The target was a MYND-type domain-containing protein from Mortierellaceae.

Target sequence: MTDNCAKCNKTSADVGSPLKRCAKCKSVQYCSRDCQKDHWKVHKKVCAANANAGTGTGTGATTTSGGNDEQALEVHIEKPFHKLHNRTWLHGRSEKDVQKLLVDIYRLRMDDTFKFDHMADHDSLYGGARDGTNGFKGFLQVVEGCAGLLPPGWDAEKKEAVVQFGQAEPAKLLWHKADKETIINRYGNMQMPMQMRLFGEQVYGRGVGGQAGAPIIQMQMQVESGSMVGSTINANKYVK

Starting nanobody (VHH), numbered sequentially along the chain: EVQLVESGGGLVQAGGSLRLSCVASGITLTNDANAWYRQPPGNERDWVATILGSLTYDADSVKGRFTVSRDNAKNTLYLQMNSLEPEDTATYYCWDFDDQIWGQGTLVTVSS

The predicted pose of the binder on its target:
């Protein structure tokens, strides 16, 4: 547990008293009731899932309140970081889940690029496009050039279907931005932004801001295997 | 305002030690990934070391000499650098994965 207010980032030392934990999940803390109330609209979307994480279940967390049920994934995958390493993170999923993830990977990447590289893709909402459809088609073309990333059986029909999914009413996902908090709330998964960002790095050959994703994938694979030993790992295999 | 601020750089003789600090404000360093990178003069930024939870992962060029750690109570990332070599001369940056931000850097110069 960090010693910082989830809303304003002040520590217990800054406020002169212990921070107060969320009574429901105990996974976040606040310096004041005002900060808790202000943050609740965001936090409530993941609060029940955070409370359940302390039970030690080996199954995936259920989607909690505040989310759109259409955003939940239909199929659980095991060991997502091993799948990132093997370039199979989109494999073994339903077609609906692949469509959701591809659209949201693109939307998150455009938001990260704007915020952290201070650049805007011309065909994106950030570059002034009316909607993200053309930018998304460009993203799909890049993914198609990446060996192994798309599910087996990918073809022009599936490509058209995901574009139509991104345009579809009532969500009209390609007309709307998505940031890290959008992704967390939509999937009920605190690690989903990390996974999507690492996938995006595999697509574009670089992380936003110049990050090196390979060390993170390797460390997370150790967690997935049940190895929690802090150790120095040979970096020459994974950097660049 | 979200910031990472590095400190502790300076001039040191080969074989010496330095400890770098990176204090975060406006964000919380957590059990996500935090890292040190360095940029030697006239060269690209190179990855140095990453911490995730209790796990650490170091570049071969610094293995056994540098140690990354994090004090979550102080919202601070550290890099302990021992047995420094002239090749370690660089501007050192801290980085936070969750919020995708870099510090402004602290210069380390290792003289022979």
């Amino acid at each position: 547990m960090t010693d910082n207010c989830a809303k304003c980032n002040k520590t217990s030392a800054d406020v002169g008293s212990p921070l107060k934990r969320c009574a429901k999940c105990k996974s976040v803390q606040y310096c004041s009731r005002d900060c808790q109330k202000d943050h609740w609209k965001v936090h409530k979307k993941v609060c029940a899932a955070n409370a359940n994480a302390g039970t030690g279940t080996g199954t995936g967390a259920t989607t909690t309140s505040g989310g759109n049920d259409e955003q939940a994934l239909e199929v659980h995958i095991e060991k997502p970081f091993h799948k990132l390493h093997n370039r199979t993170w989109l494999h073994g999923r339903s077609e609906k889940d692949v469509q959701k993830l591809l659209v949201d990977i693109y939307r998150l990447r455009m938001d990260d690029t704007f915020k952290f590289d201070h650049m805007a893709d011309h065909d994106s909402l950030y570059g002034g496009a009316r909607d993200g459809t053309n930018g998304f088609k460009g993203f799909l073309q890049v993914v198609e050039g990446c060996a192994g990333l798309l599910p087996p059986g990918w073809d022009a029909e599936k490509k058209e279907a995901v574009v139509q999914f991104g345009q579809a009413e009532p969500a009209k996902l390609l007309w709307h931005k998505a940031d890290k908090e959008t992704i967390i709330n939509r999937y009920g998964n605190m690690q989903m932004p990390m996974q999507m960002r690492l996938f995006g790095e595999q697509v574009y050959g670089r992380g936003v801001g110049g990050q090196a994703g390979a060390p993170i994938i390797q460390m997370q694979m150790q967690v997935e295997s049940g190895s929690m030993v802090g150790s120095t790992i040979n970096a020459n295999k994974y950097v660049k | 305002e979200v910031q990472l601020v590095e400190s502790g750089g300076g001039l040191v003789q080969a074989g010496g030690s330095l400890r770098l600090s990176c204090v975060a404000s406006g964000i919380t360093l957590t059990n996500d990934a935090n890292a040190w990178y360095r940029q030697p003069p006239g060269n690209e930024r190179d990855w140095v070391a990453t911490i995730l939870g209790s796990l650490t992962y170091d570049a071969d060029s610094v293995k056994g000499r540098f140690t990354v750690s994090r004090d979550n109570a102080k919202n601070t990332l550290y890099l302990q650098m021992n047995s420094l070599e002239p090749e370690d001369t660089a501007t050192y940056y801290c980085w936070d994965f969750d919020d995708q931000i870099w510090g402004q850097g602290t210069l380390v110069t290792v003289s022979s």

Every structure and outcome described here reflects a computational prediction of the interface, and none was measured in the laboratory.

## Mutant 1: T30R

The first mutation, T30R, replaced a CDR1 threonine that had no persistent contact with the target. The mutant ranked worse than the starting design, which remained the running best. Arg30 found no lasting partner either, and the nanobody settled in a different pose. The contacts did not explain the decline.

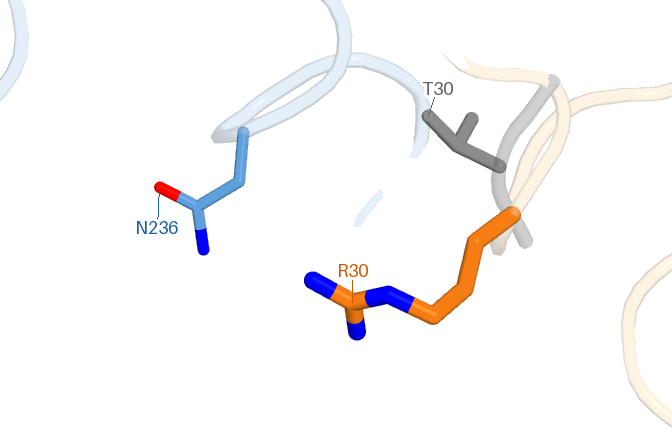
T30R near the target's Asn236, with the old binder laid onto the new pose, the old side chain in gray, the new one in orange and target residues in blue. Here and below, any dashes link polar atoms that lie close in one sampled model; some don't hold up in repeat predictions, and the text doesn't count them.

## Mutant 2: T56R

T56R altered a CDR2 threonine that grazed the target's Met219, Ser231, Thr232 and Ile233. The calculation disfavored it, and the running best was unchanged. Arg56 only brushed Met219. As the binder moved, its Tyr37 came to rest against the target's Ala212, while its Leu55 left the target's Met228. A long, charged side chain may have been awkward to accommodate at this edge.

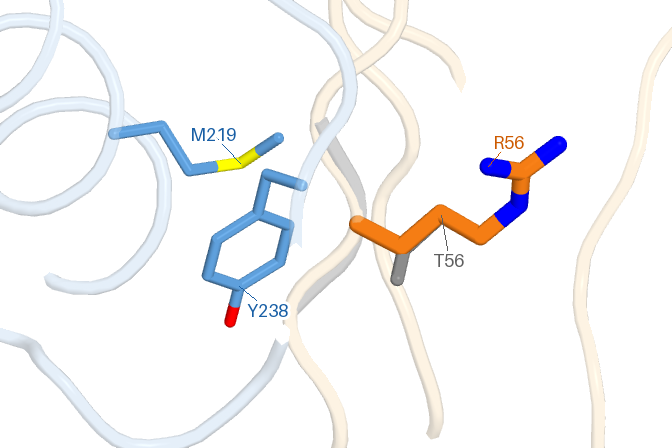
T56R beside the target's Met219 and Tyr238, with the old binder laid onto the new pose.

## Mutant 3: Y57L

Tyr57 of CDR2 lay against the target's Pro215, Gln218, Met219, Ala235 and Tyr238, and Y57L exchanged its ring for a smaller aliphatic group. This mutant scored above the starting design and became the running best. Leu57 kept the helical contacts with Pro215, Gln218 and Met219 but gave up Ala235 and Tyr238, and the binder's Tyr37 gained packing against the target's Ala212. The outer contacts were evidently dispensable, and the smaller side chain may have let the nanobody sit more comfortably on the helix.

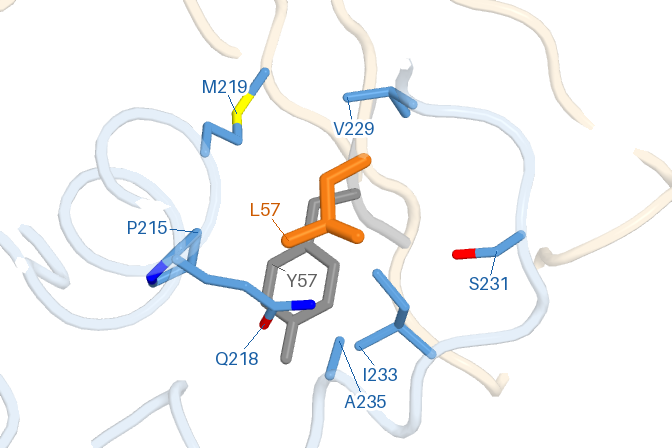
Y57L with the target's Pro215, Gln218, Met219 and Ala235 among the surrounding residues.

## Mutant 4: N31D

N31D placed a negative charge in CDR1, where Asn31 did not reliably reach the target. The result was about level with the running best, and the mutation was not kept. Although the pose changed, Asp31 also went without a regular partner, which probably left the charge little to affect.

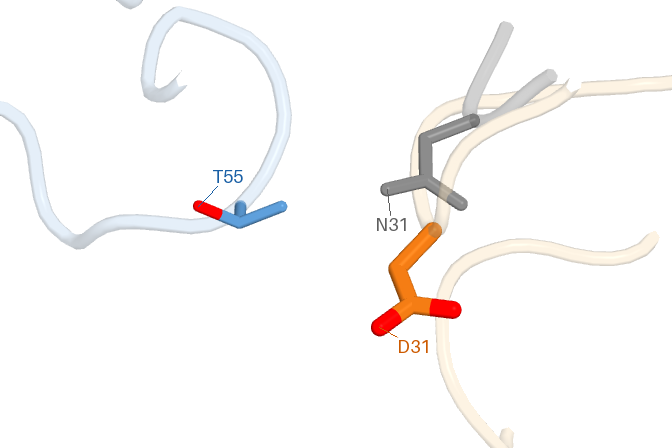
N31D near the target's Thr55.

## Mutant 5: I51P/L57P/D99F

In I51P/L57P/D99F, two mutations fell in CDR2 and one in CDR3. Ile51 had lightly touched the target's Met219, Leu57 had covered Pro215, Gln218 and Met219, and Asp99 had formed a salt bridge with Lys180. The mutant was a far poorer predicted binder than the running best and was dropped. It could not be placed on the target with confidence, so no new contacts could be assigned. Prolines may have distorted the strands flanking the CDR2 turn, and phenylalanine could not replace an ion pair, but these effects were not separable.

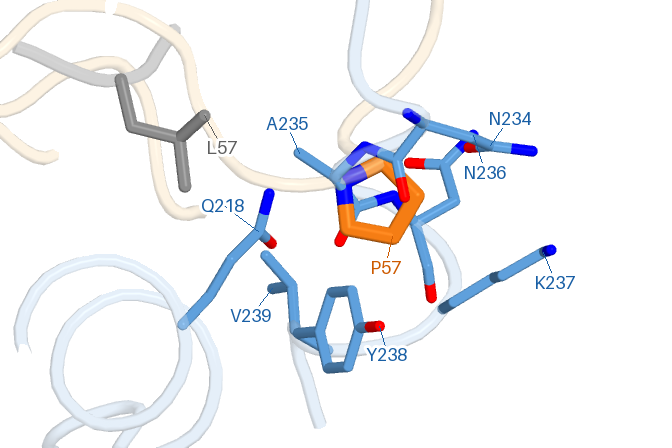
L57P near the target's Gln218, Ala235 and Tyr238, with the mutant laid onto the earlier design's pose.

## Mutant 6: T56G/L57F/F97L

T56G/L57F/F97L changed Thr56, at the fringe of the target's Met219; Leu57, on Pro215, Gln218 and Met219; and Phe97 of CDR3, which nestled among Met194, Arg197, Gln211 and Ile216. It ranked far worse than the running best and was not retained. In the altered pose Gly56 had no steady partner, Phe57 met Met219 and Gln222, and Leu97 held only Ile216. The binder also lost the packing of Ala33 on Ile216 and Tyr37 on Ala212, along with the hydrogen bond from Trp102 to the backbone of Gly209. Poorer filling around position 97 was a plausible cause, though any of the mutations could have contributed.

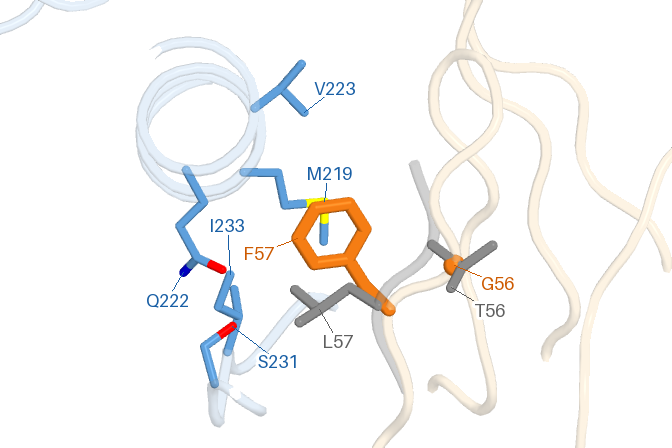
L57F and T56G near the target's Met219, Gln222 and Ser231, with the old binder laid onto the new pose.

## Mutant 7: N31L/L52Y/F97M

N31L/L52Y/F97M involved all three CDRs. Asn31 had been free of lasting contacts, Leu52 had rested on the target's Met219 and Gln220, and Phe97 had occupied the site between Met194, Arg197, Gln211 and Ile216. The combination scored far below the running best, which stood. Leu31 remained unengaged, Tyr52 kept only Gln220, and Met97 reached just Met194 and Ile216. The binder shifted, and its Gln100 gained a hydrogen bond to the target's Gln211. That bond apparently did not offset the thinner packing, although no single mutation could be blamed.

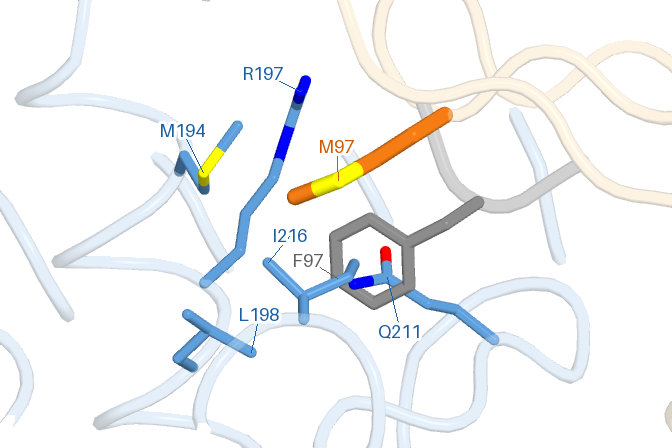
F97M among the target's Met194, Arg197, Leu198, Gln211 and Ile216.

## Mutant 8: D98L

Asp98 of CDR3 made a salt bridge with the target's Lys180 and backbone hydrogen bonds with Lys180 and Arg197. Replacing it in D98L gave a poorer predicted binder, so the aspartate stayed. The nanobody moved, and Leu98 preserved the backbone bond with Arg197 but merely leaned against Lys180. A nonpolar side chain probably suited this positively charged patch less well than a carboxylate.

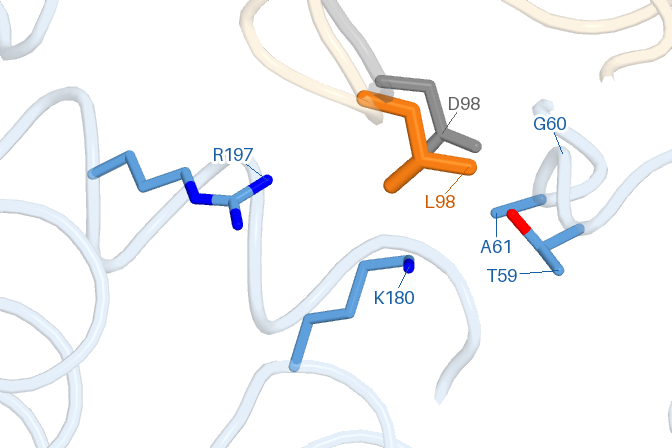
D98L beside the target's Lys180 and Arg197.

## Mutant 9: T30V/D32N/G53Y

T30V/D32N/G53Y changed Thr30 and Asp32 in CDR1 and Gly53 in CDR2, none of which had a sustained contact with the target. The calculation favored this mutant over the running best, and all three mutations were carried forward alongside Y57L. Val30 and Asn32 stayed unengaged, whereas Tyr53 formed a hydrogen bond with the target's Gln191 and packed against Val223. The accompanying change of pose cost the binder's Tyr37 its packing on Ala212, and Asp98 its salt bridge with Lys180. Tyrosine, with a ring for packing and a hydroxyl for bonding, offered the most visible explanation, but this mutant alone could not apportion the gain.

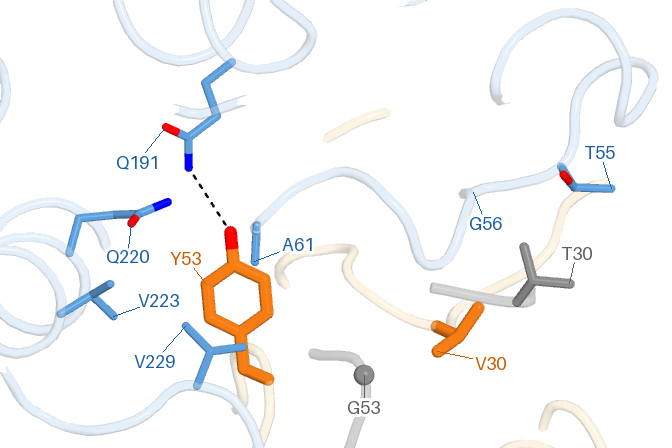
G53Y and T30V with nearby target residues, including Gln191, Val223, Thr55 and Gly56.

## Mutant 10: Y53V

Y53V replaced the binder's tyrosine that linked the target's Gln191 and Val223. This single mutation ranked far worse than the running best, and Tyr53 was retained. Val53 held no stable contact, and the pose changed. Valine lacks both the reach and the hydroxyl, so the result suggested that the running best relied heavily on Tyr53, without showing whether the CDR1 mutations had also helped.

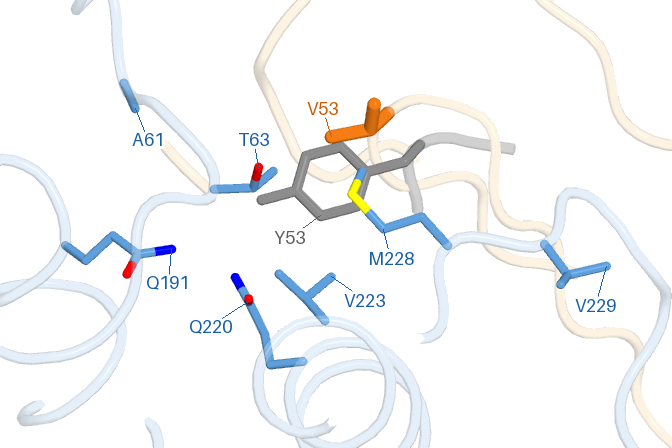
Y53V near the target's Gln191, Gln220 and Val223.

## Mutant 11: T28S

T28S removed a methyl group from a CDR1 residue that skimmed the target's Thr55 and Gly56. The calculation showed no clear preference, leaving the running best in place. Ser28 brushed the target's Gly58 instead, and the binder's Tyr53 picked up Met228. Such glancing contacts with a glycine-rich, probably flexible stretch seemed to matter little.

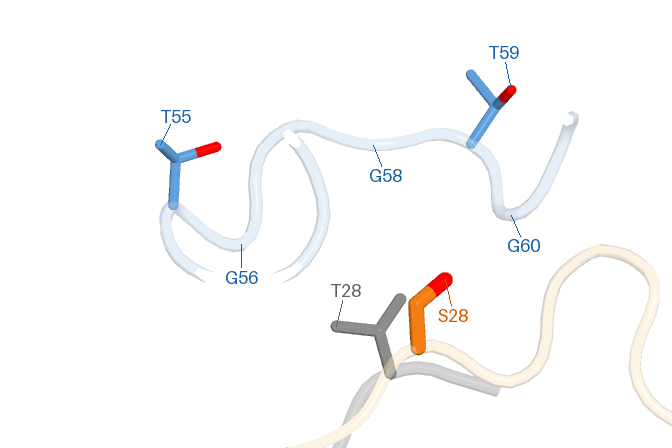
T28S alongside target residues Thr55, Gly56, Gly58, Thr59 and Gly60.

## Mutant 12: T50D/L57Q/D98Y

In T50D/L57Q/D98Y, the original Thr50 had pressed against the target's Met219, Leu57 had covered Pro215, Gln218 and Met219, and Asp98 had made backbone hydrogen bonds with Lys180 and Arg197. The mutant was strongly disfavored relative to the running best and was set aside. In the new pose Asp50 still met Met219, while Gln57 kept Pro215 and Met219 and formed a hydrogen bond with Gln218. Tyr98 traded the earlier bonds for packing on the target's Met190, and the binder's Leu55 gained Gln222. Placing a charge against methionine and losing the CDR3 bonds were both plausible penalties, but neither was isolated.

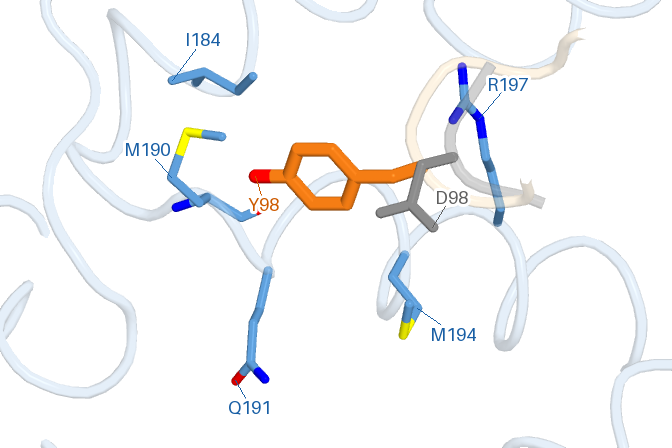
D98Y among the target's Ile184, Met190, Gln191, Met194 and Arg197.

## Mutant 13: L55F

L55F enlarged a CDR2 leucine that sat against the target's Met219. The mutant scored below the running best and was not adopted. Phe55 nevertheless spread across Met219, Gln222, Val223, Ser227 and Met228. The contacts did not account for the outcome, which showed that a broader footprint need not improve predicted binding.

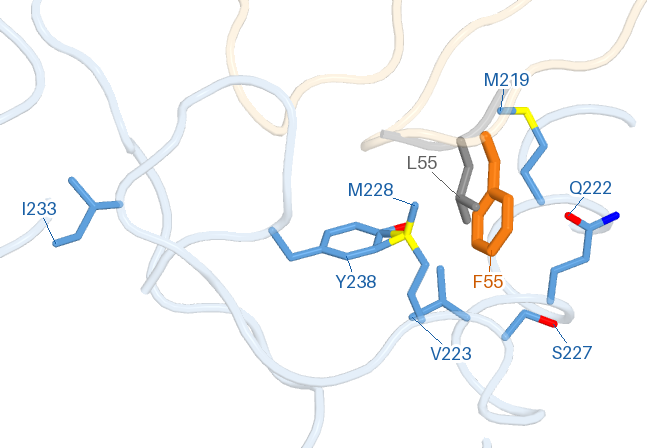
L55F with the target's Met219, Gln222, Val223, Ser227 and Met228.

## Mutant 14: L52W/T56F/D98I

L52W/T56F/D98I replaced Leu52, which lay on the target's Met219 and Gln220; Thr56, which grazed Met219; and Asp98, with its backbone bonds to Lys180 and Arg197. A far poorer predicted binder resulted, and the running best was kept. The modelled complex was too uncertain for its contacts to be interpreted. Crowding by the new aromatic rings in CDR2, or a nonpolar residue at the basic patch, might have been responsible.

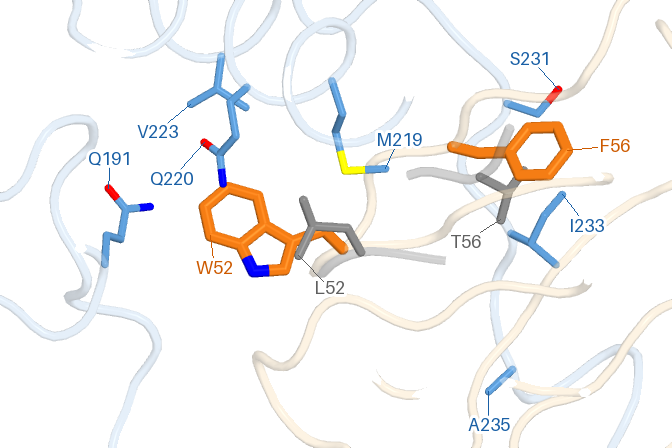
L52W and T56F near the target's Gln191, Met219, Gln220 and Val223.

## Mutant 15: L57K

L57K introduced a positive charge where the binder's Leu57 covered the target's Pro215, Gln218 and Met219. It ranked about the same as the running best, so leucine remained. Lys57 touched the same residues, and the framework's Trp47 gained contact with the target's Ala212. The aliphatic stem of lysine probably stood in for leucine while its charged tip stayed in solvent.

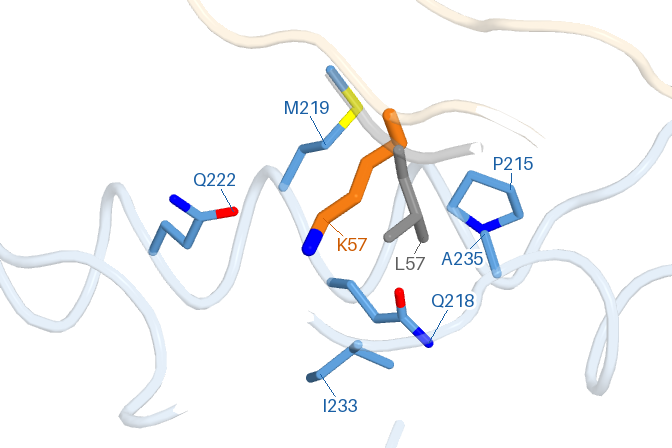
L57K beside the target's Pro215, Gln218 and Met219.

## Mutant 16: F97I

F97I acted on the CDR3 ring enclosed by the target's Met194, Arg197, Leu198, Gln211 and Ile216. The mutant scored far below the running best, and Phe97 was preserved. Ile97 retained only Gln211 and Ile216, and as the nanobody shifted, its Ala33 also parted from Ile216. Hydrophobicity alone appeared insufficient, and the size and flat face of the ring were probably needed to span the site. This agreed with the reduced contacts of leucine and methionine at this position in the combined mutants.

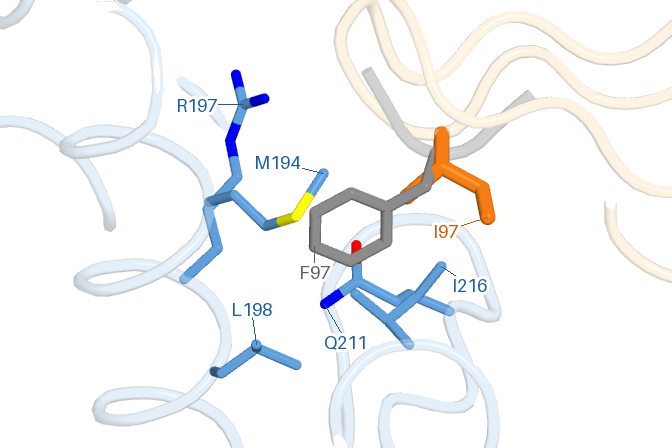
F97I within the site formed by the target's Met194, Arg197, Leu198, Gln211 and Ile216.

## Mutant 17: I27S

I27S substituted a small polar residue for a CDR1 isoleucine that had no consistent target contact. Predicted binding was essentially unchanged, and the mutation was not carried forward. Ser27 likewise stayed clear of the interface, which probably explained the indifference.

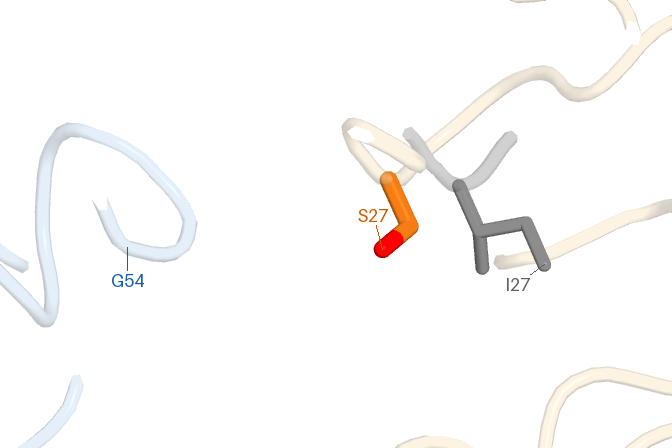
I27S near the target's Gly54.

## The resulting design

The best design overall was mutant 9, which differed from the start by T30V/D32N/G53Y/Y57L. It ranked far better than the starting nanobody, and its interface was predicted with confidence.

Final sequence: EVQLVESGGGLVQAGGSLRLSCVASGITLVNNANAWYRQPPGNERDWVATILYSLTLDADSVKGRFTVSRDNAKNTLYLQMNSLEPEDTATYYCWDFDDQIWGQGTLVTVSS

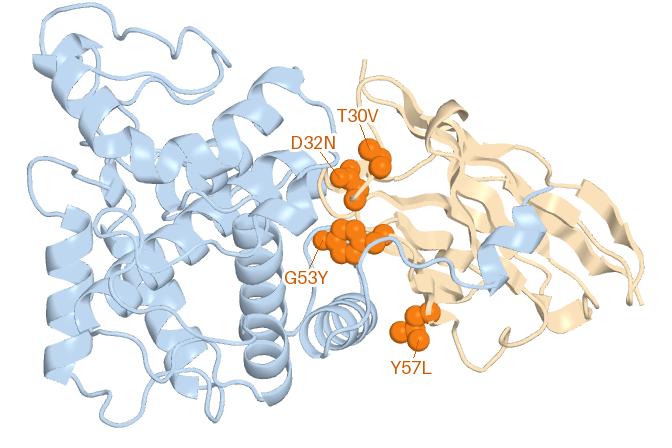
The final complex, with the target in pale blue, the binder in pale orange and the side chains that differ from the start as orange spheres.

The predictions favored a binder with two aromatic anchors. Phe97 filled the site between the target's Met194, Arg197, Leu198, Gln211 and Ile216, and Tyr53 combined a hydrogen bond to Gln191 with packing on Val223. Replacing either with a smaller aliphatic residue was heavily penalized.

Along the target helix bearing Pro215, Ile216 and Met219, the favored surface consisted of modest, uncharged side chains: the binder's Ala33, Thr50, Leu52, Leu55 and Leu57, flanked by Trp47 and Trp95. Leucine was preferred to an aromatic ring at positions 55 and 57, and lysine was tolerated at 57. At the target's basic Lys180 and Arg197, the best design kept Asp98 for backbone hydrogen bonds and Asp99 for a salt bridge, with Gln100 resting against Phe116 and Arg197. The framework's Tyr37 added a hydrogen bond to the backbone of the target's Ala212.

CDR1 positions 27, 28 and 31 accepted the small polar substitutions tried singly. The calculations argued against shrinking either anchor, placing leucine at 98, or introducing arginine at 30 or 56. Prolines and additional bulky rings in CDR2 also warranted caution, although much of that evidence came from combined mutations.